# Reshaping a nanobody against the thioesterase THEM4

The target is acyl-coenzyme A thioesterase THEM4 from a Dehalococcoidia bacterium, possibly just one domain of it. The binder is a 113-residue nanobody, numbered sequentially along its chain rather than by an antibody scheme. All structures and binding effects here are a prediction model's presumably sensible guesses, and none has been measured.

Target sequence: MSIWKDIALQNPKDVPMCFACGRDNTIGLKLDFHQEGESVKAEFIPGEQYQGWPGVVHGGLICTMLDEVMGYAAGYQGLYAVTVKMEVQYRKPAMIGQRLLLSAMVKSVNGRTVKCDGEIRLEDDTLIAEAYSELRIIRTD

Starting nanobody: DVQLVESGGGLVQPGGSLRLSCAASESISRSPAMAWYRQGPGEQRELVAVIWNEELTKYADSVKGRFTISRDNAKNMVYLLMSNLRPEDTAVYYCNRKQNGPWGQGTQVTVSS

Backbone model:
Amino acid sequence: MSIWKDIALQNPKDVPMCFACGRDNTIGLKLDFHQEGESVKAEFIPGEQYQGWPGVVHGGLICTMLDEVMGYAAGYQGLYAVTVKMEVQYRKPAMIGQRLLLSAMVKSVNGRTVKCDGEIRLEDDTLIAEAYSELRIIRTD
Amino acid sequence: DVQLVESGGGLVQPGGSLRLSCAASESISRSPAMAWYRQGPGEQRELVAVIWNEELTKYADSVKGRFTISRDNAKNMVYLLMSNLRPEDTAVYYCNRKQNGPWGQGTQVTVSS
Repeated sequence: MSIWKDIALQNPKDVPMCFACGRDNTIGLKLDFHQEGESVKAEFIPGEQYQGWPGVVHGGLICTMLDEVMGYAAGYQGLYAVTVKMEVQYRKPAMIGQRLLLSAMVKSVNGRTVKCDGEIRLEDDTLIAEAYSELRIIRTD
Repeated sequence: DVQLVESGGGLVQPGGSLRLSCAASESISRSPAMAWYRQGPGEQRELVAVIWNEELTKYADSVKGRFTISRDNAKNMVYLLMSNLRPEDTAVYYCNRKQNGPWGQGTQVTVSS
């Protein structure tokens, strides 16, 4: 993990070209996160360019959203960390045009390991996917 | 609404010590970060110390080596042990979750020669 120390010397909140949240990434998701109680939340309405199977959001993008929201959960706790493990359970397909509700929270911090839970739901509380991650802290804020 | 009650402040001479306490109205075992802040007269509130766990803490440069933050999740308590106090440590001290309000009334620490 030594290379991550050098990367962490940059401002980790200034990521304009991040695929998931970067404001300047013209092909990115431009997710906008906020903290709500103990959870970090965002929403996303996927357009047709994000599909895998016709009409269905690509499963890799579901992973991208879950990884990002769990990373922000750590970030809102002052922990800049990199994902070293993520487990995703897909429960139902996410369809193009649906409003996806992302949320995550930090489950525990032991030593320099952060454990997070994340999920994606529809407005009616239908569970689309859920995830567990382990992140390695590279910098504290 | 979580209520946080700070106590343990007082008047102390330079070089002295104080131990601040923070009692939370709700369990803090699921709060990954707890912190102490302070606000001097006419100043903005500033972060003093953060604790995530016993092995991971962070301090403002101005207090590093002199202050120690700790937490007792079973008692819903956060502490700040302040040693070698200086006049510039004079402030109202608040505890909170790192990214959240609301704020309690705080506890006044006055260090005067």

The site centres on target Q77, G78 and L79, where a helix turns into a strand. Around them lie V106 and V109, a loop carrying E38, and the chain's last residues, T140 and D141. The nanobody approaches with all three binding loops, CDR1, CDR2 and CDR3. Each trial makes swaps in the best design so far and is judged against it.

## P32Y and R97K

Binder P32, in CDR1, rests against target Q77 and V106, while R97, in CDR3, grazes target E38. What happens with tyrosine and lysine in their places?

The pair is predicted to be damaging, and the nanobody has no reliable placement. Tyrosine may be too bulky for the proline's spot, but this trial cannot separate the swaps.

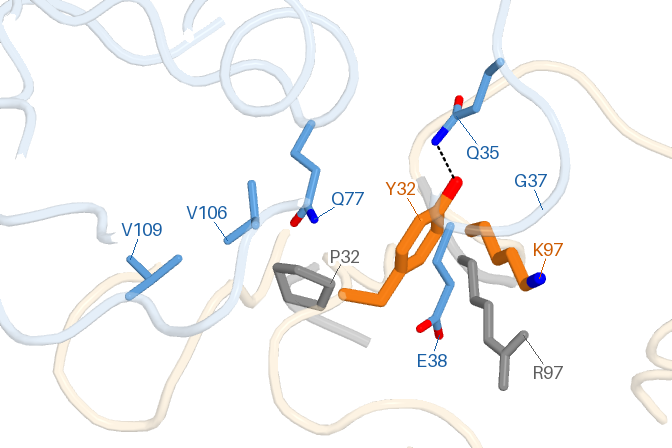
P32Y and R97K near target E38, Q77 and V106, with old side chains gray, new ones orange and target residues blue. Throughout, dashed lines are the polar contacts of just the one model drawn; the text follows the consensus of the predictions, so the two can differ.

## L56D and R97L

In CDR2, L56 leans on target T140. Can it become aspartate while R97, at the edge of target E38, becomes leucine?

This is a far poorer predicted binder, with no trustworthy position on the target. One plausible cost is putting a negative charge near the target's acidic end.

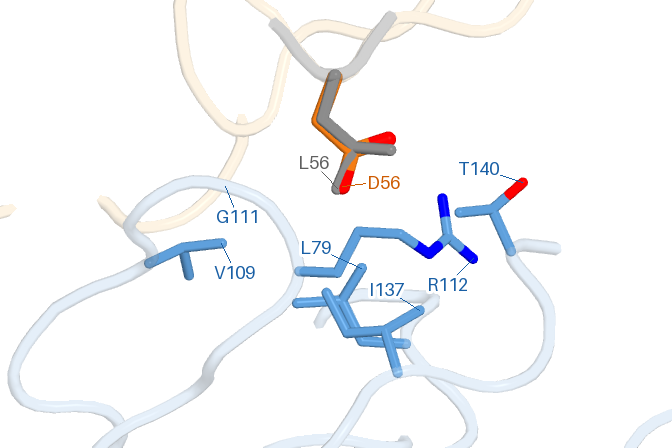
L56D laid onto the earlier design's pose, beside target L79, I137 and T140.

## K98I and Q99N

CDR3's K98 lies against target G78, and its neighbour Q99 brushes target Q35 and Q77. How do isoleucine and asparagine fare here?

They make a poorer predicted binder whose placement is uncertain. Both swaps shorten a side chain and one removes a charge, so reach or charge may matter.

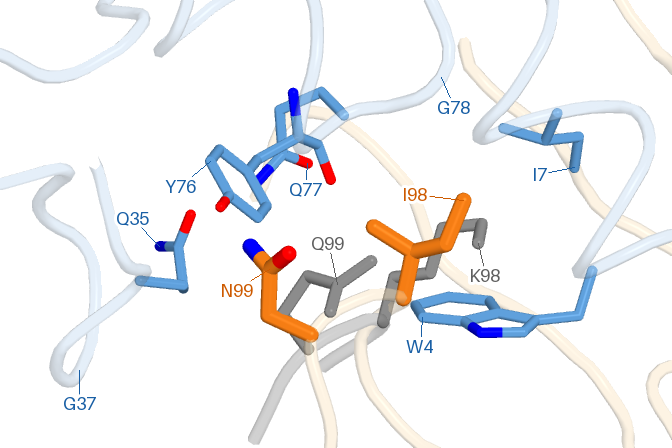
K98I and Q99N with target Q35, Y76, Q77 and G78.

## A33V and W52E

The backbone of CDR1's A33 hydrogen-bonds to target Q77. CDR2's W52 bonds to that residue's backbone and covers target G78, L79 and T140. What do valine and glutamate do?

Together they are predicted to be severely damaging, and no dependable complex emerges. Glutamate has neither tryptophan's broad ring nor its hydrogen-bond donor, a likely problem, though valine may contribute.

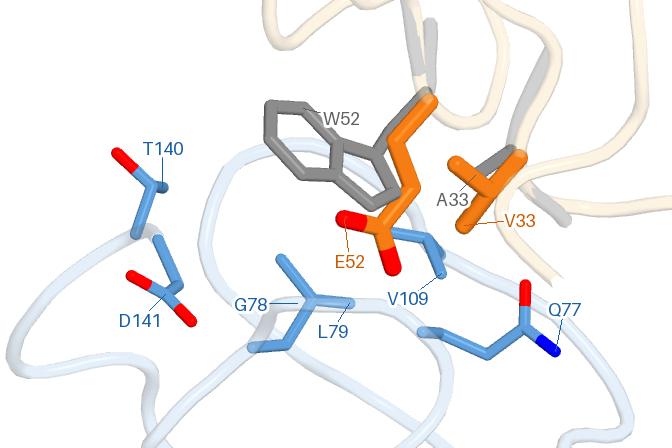
W52E and A33V overlaid on the earlier pose, with target Q77, G78, L79 and T140.

## L56T and Q99L

Binder L56 touches target T140, and Q99 skims target Q35 and Q77. What if the first turns polar and the second nonpolar?

Predicted binding is much poorer, and the new contacts cannot be read reliably. The loss could come from leucine's greasy surface going missing at 56, glutamine's amide at 99, or both.

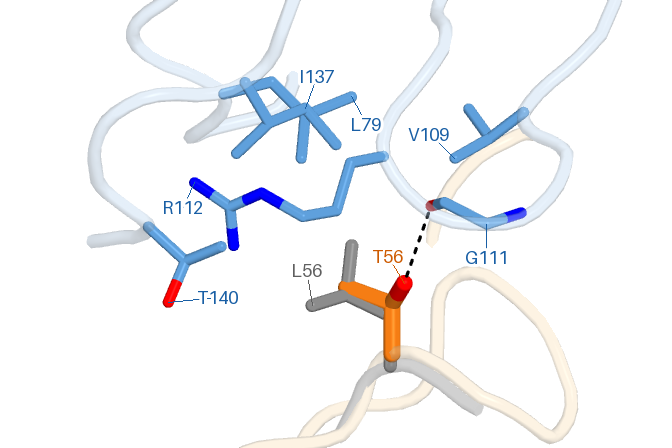
L56T among target L79, V109, I137 and T140.

## P32F and W52L

Binder P32 meets target Q77 and V106, while W52 spans target Q77 to L79 and T140. Can an aromatic ring be added at 32 and removed at 52?

The result is a much poorer predicted binder with no settled position. Leucine probably cannot fill in for tryptophan, and phenylalanine may crowd its neighbours.

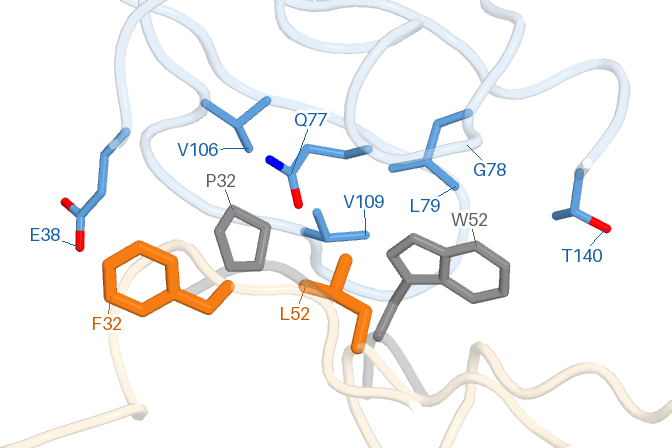
W52L and P32F on the earlier design's pose, near target Q77, L79, V106 and T140.

## N100Y

N100, in CDR3, has no lasting contact with the target. Does a large tyrosine change anything?

The swap is predicted to be tolerated, leaving things about the same. Y100 finds no steady partner either, which may explain the indifference, although binder Q99 gains a hydrogen bond to target Q35. The starting nanobody remains the best design so far.

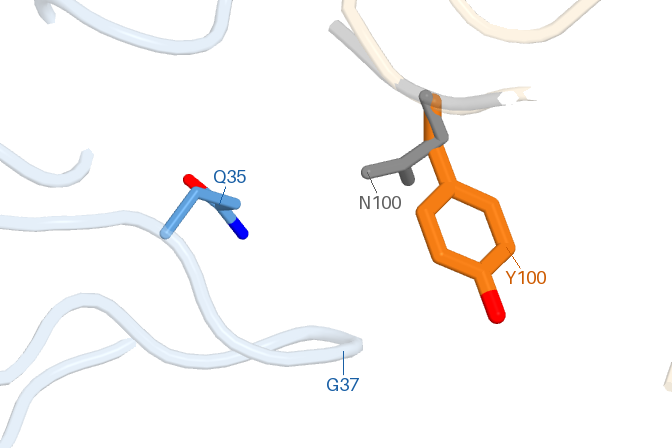
N100Y alongside target Q35 and G37.

## S31I and N100L

CDR1's S31 only just reaches target E38, and binder N100 has no regular partner. What comes of making both hydrophobic?

The pair is predicted to be advantageous, and both swaps are carried forward. I31 makes no consistent contact, but the backbone of L100 hydrogen-bonds to target Q35. Binder K98 now also touches target Q77, while Q99 bonds to the backbone of target G37 and rests against E38.

Since the new contacts involve backbone and neighbours, CDR3 may simply sit better as a whole. Neither swap can take the credit alone.

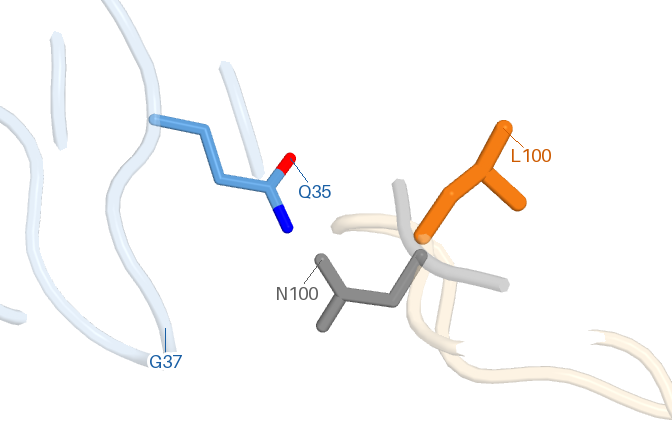
N100L with target Q35 and G37.

## R97N and K98E

Binder R97 now lightly touches target Q35, G37 and E38, and K98 lies across target Q77 and G78. What if one becomes neutral and the other negative?

This is predicted to be highly damaging, leaving no convincing arrangement. With target E38 and D141 nearby, charge repulsion is a reasonable suspect.

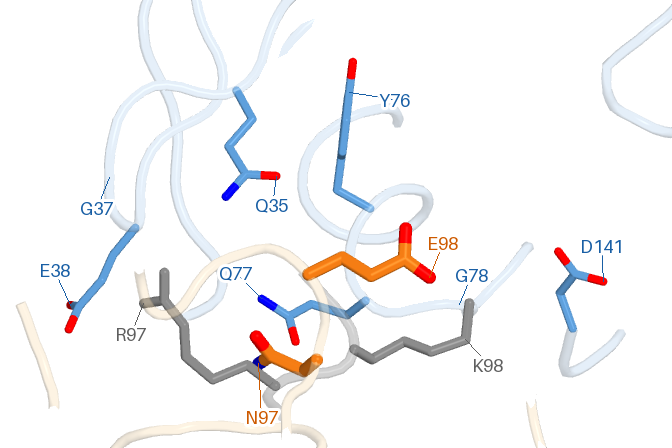
K98E and R97N superimposed on the earlier pose, with target E38, Q77, G78 and D141.

## P32T

Binder P32 still sits against target Q77 and V106. Can a small polar residue do its job?

Threonine gives a poorer predicted binder. It keeps both contacts and adds a hydrogen bond from its backbone to target E38, but CDR3 loses ground. K98 lets go of target Q77, and Q99 loses target Y76 and its bond to the S39 backbone. Proline's compact, rigid ring may help seat the neighbouring loop.

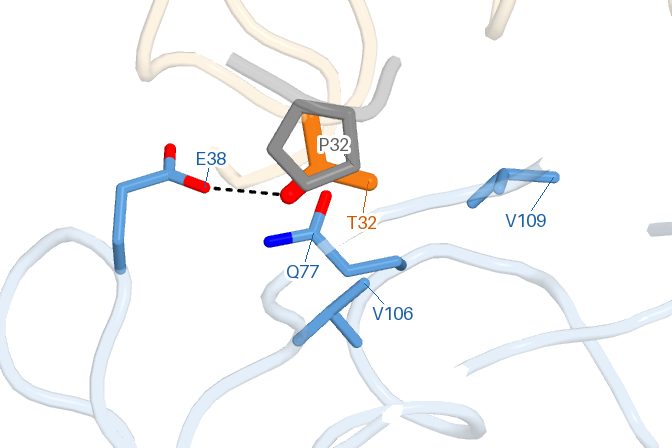
P32T beside target E38, Q77, V106 and V109.

## N53G and L56Y

In CDR2, N53 hydrogen-bonds to the backbone of target V109, and L56 contacts target T140. How does shrinking one and enlarging the other turn out?

The variant is a far poorer predicted binder and cannot be placed with confidence. Glycine has no side chain to bond with, and tyrosine may not fit the leucine's space.

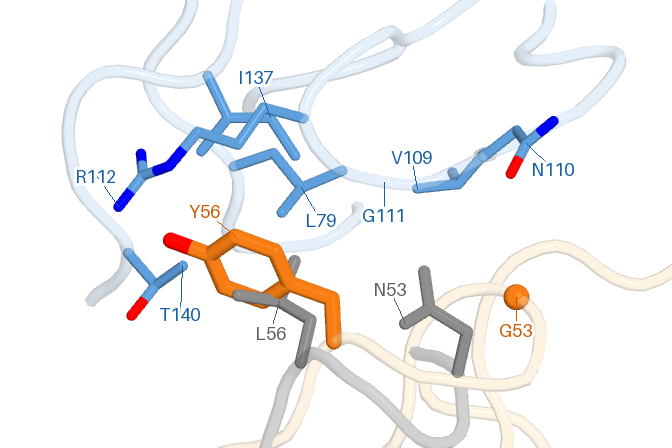
L56Y and N53G near target V109, G111, R112 and T140.

## P32L and K58E

Binder P32 touches target Q77 and V106. CDR2's K58 lies along target T140 and D141, bonding to the T140 backbone. What follows from leucine and glutamate here?

Heavy damage is predicted, with no clear binding geometry. Glutamate would face the acidic D141, and losing the proline, already costly by itself, probably adds to the harm.

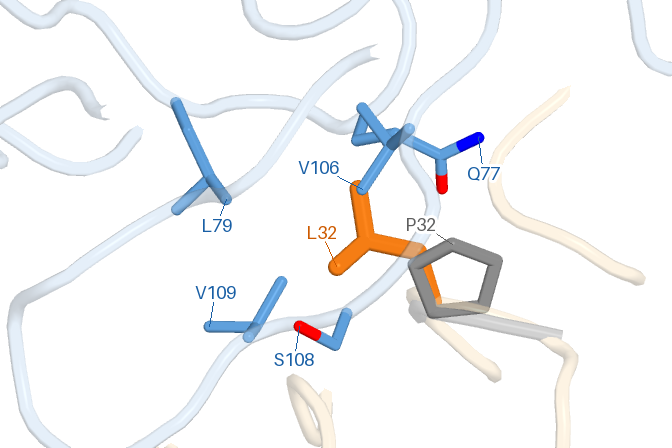
P32L laid over the earlier pose, with target Q77, L79 and V106.

## N53M and K98W

Binder N53 bonds to the target's V109 backbone, and K98 meets target Q77 and G78. Do large hydrophobic residues suit these positions?

They are predicted to be strongly damaging, and the complex is too uncertain to interpret. Methionine cannot donate the asparagine's hydrogen bond and tryptophan trades charge for bulk, so either could be responsible.

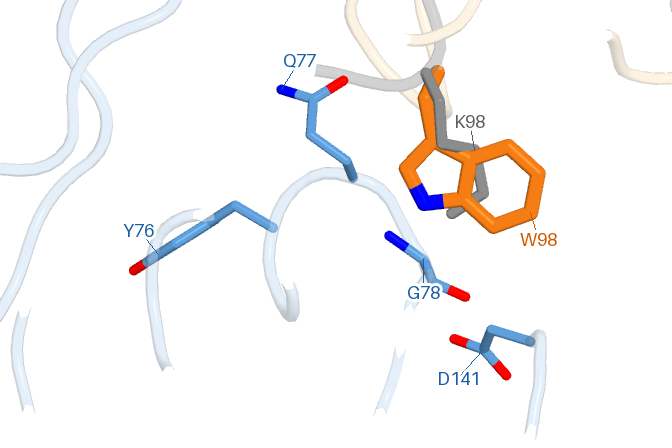
K98W with target Y76, Q77, G78 and D141.

## K98R

Binder K98 rests on target Q77 and G78. What does arginine, with the same charge on a longer, broader side chain, do instead?

It makes a better predicted binder and joins the best design so far. R98 keeps both contacts and reaches target D141, forming a salt bridge and a hydrogen bond to its backbone. These links apparently outweigh the loss of binder A33's backbone bond to target Q77.

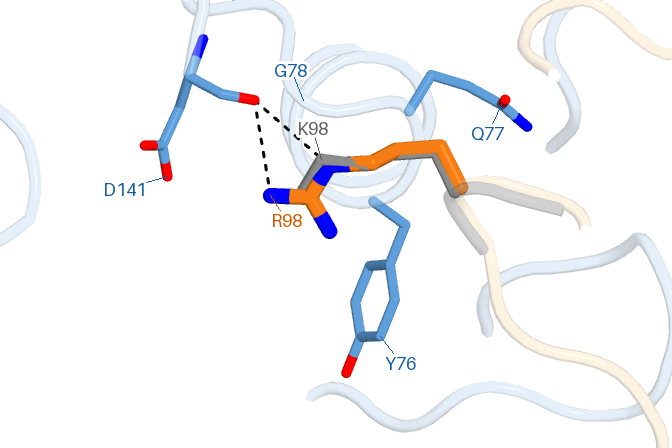
K98R beside target Y76, Q77, G78 and D141.

## R98Y

Binder R98 now connects target Q77 and G78 with D141. Can tyrosine, also long and able to donate a hydrogen bond, stand in?

The swap is predicted to be very damaging. Y98 still touches Q77 and G78 and hydrogen-bonds to D141, but the salt bridge is gone. Binder K58 shifts from target T140 to the D141 backbone, Q99 loses its packing against target Q35, and N53 gains a bond to the target's G111 backbone. The missing positive charge is the likeliest cause.

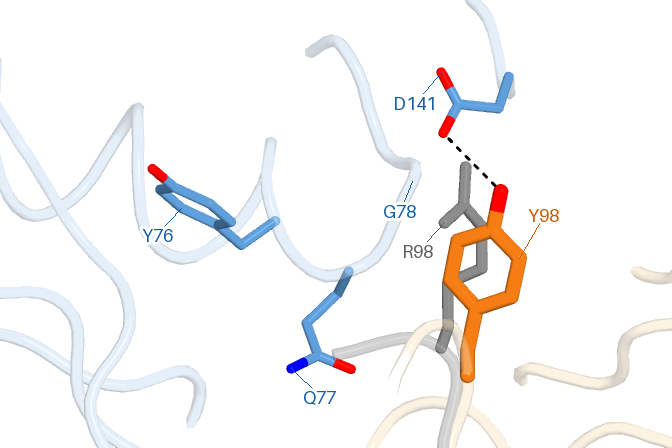
R98Y near target Y76, Q77, G78 and D141.

## N53M and R98A

Binder N53 holds the target's V109 backbone, while R98 engages target Q77, G78 and D141. What happens with methionine and alanine?

Predicted binding is far poorer, with no credible placement. Alanine is uncharged and too short to reach D141, which probably matters, though methionine's share is unknown.

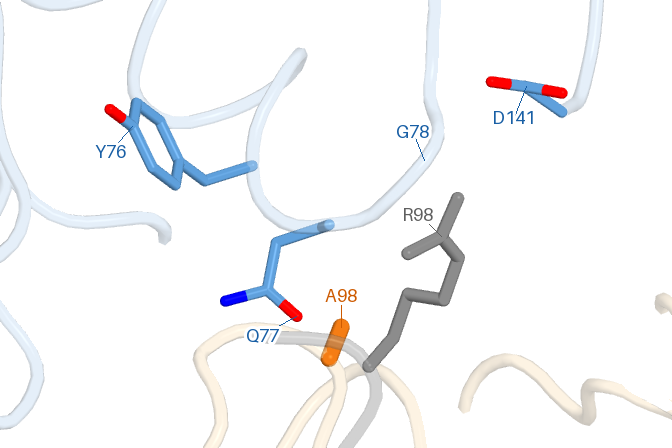
R98A set onto the earlier pose, with target Q77, G78 and D141.

## N53H and R97K

In the best design so far, N53 bonds to the target's V109 backbone and R97 forms a salt bridge with target E38. How do histidine and lysine compare?

The pair is predicted to be advantageous and is kept. H53 nestles against target V109 and G111 and hydrogen-bonds to the G111 backbone. K97 only grazes E38, and binder K58 no longer presses against target T140 and D141.

The contacts point to histidine, which offers a flat ring as well as a hydrogen bond, but no variant isolates it. R97K's presence here also suggests that P32Y caused the first trial's loss, though the surrounding design differs.

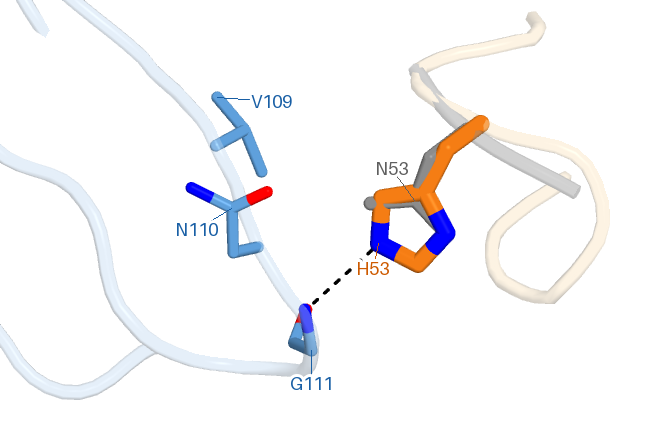
N53H with target V109, N110 and G111.

## The design with S31I, N53H, R97K, K98R and N100L

The overall best design carries these five swaps. It is a far better predicted binder than the start, and its modelled interface is moderately confident.

Final nanobody: DVQLVESGGGLVQPGGSLRLSCAASESISRIPAMAWYRQGPGEQRELVAVIWHEELTKYADSVKGRFTISRDNAKNMVYLLMSNLRPEDTAVYYCNKRQLGPWGQGTQVTVSS

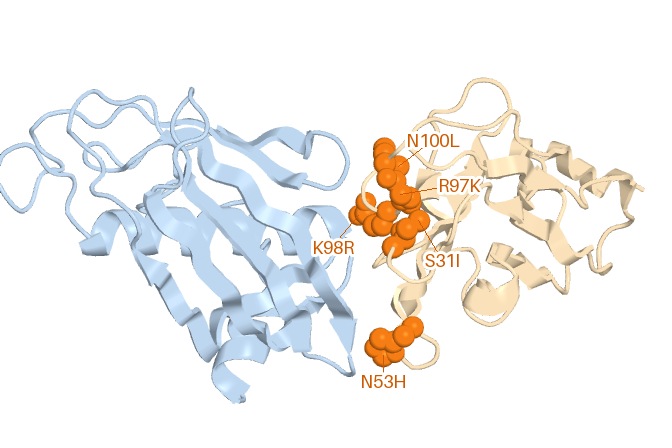
The whole final complex, with the target pale blue, the binder pale orange and side chains that differ from the start as orange spheres.

## What this target wants from a binder

At the centre, the predictions favor proline at binder position 32, against target Q77 and V106, and tryptophan at 52, over target G78, L79 and T140. The clearest preference is at 98, where a long, positive arginine reaches target D141 and outperforms both lysine and tyrosine in single swaps.

Around that centre, the target offers backbone for hydrogen bonds. Binder H53 meets target G111, K58 meets T140, and Q99 meets G37, E38 and S39, while also bonding to Q77. The favored design has leucine at 56 against target T140, and hydrophobic residues at 31 and 100, with the backbone of L100 holding target Q35. These preferences, like that for W52, rest on paired swaps and are less certain.

The predictions argue against replacing P32, removing the charge at 98, or putting glycine or methionine at 53. Every variant with an acidic residue at 52, 56, 58 or 98 is a far poorer predicted binder, though each also carries a second swap.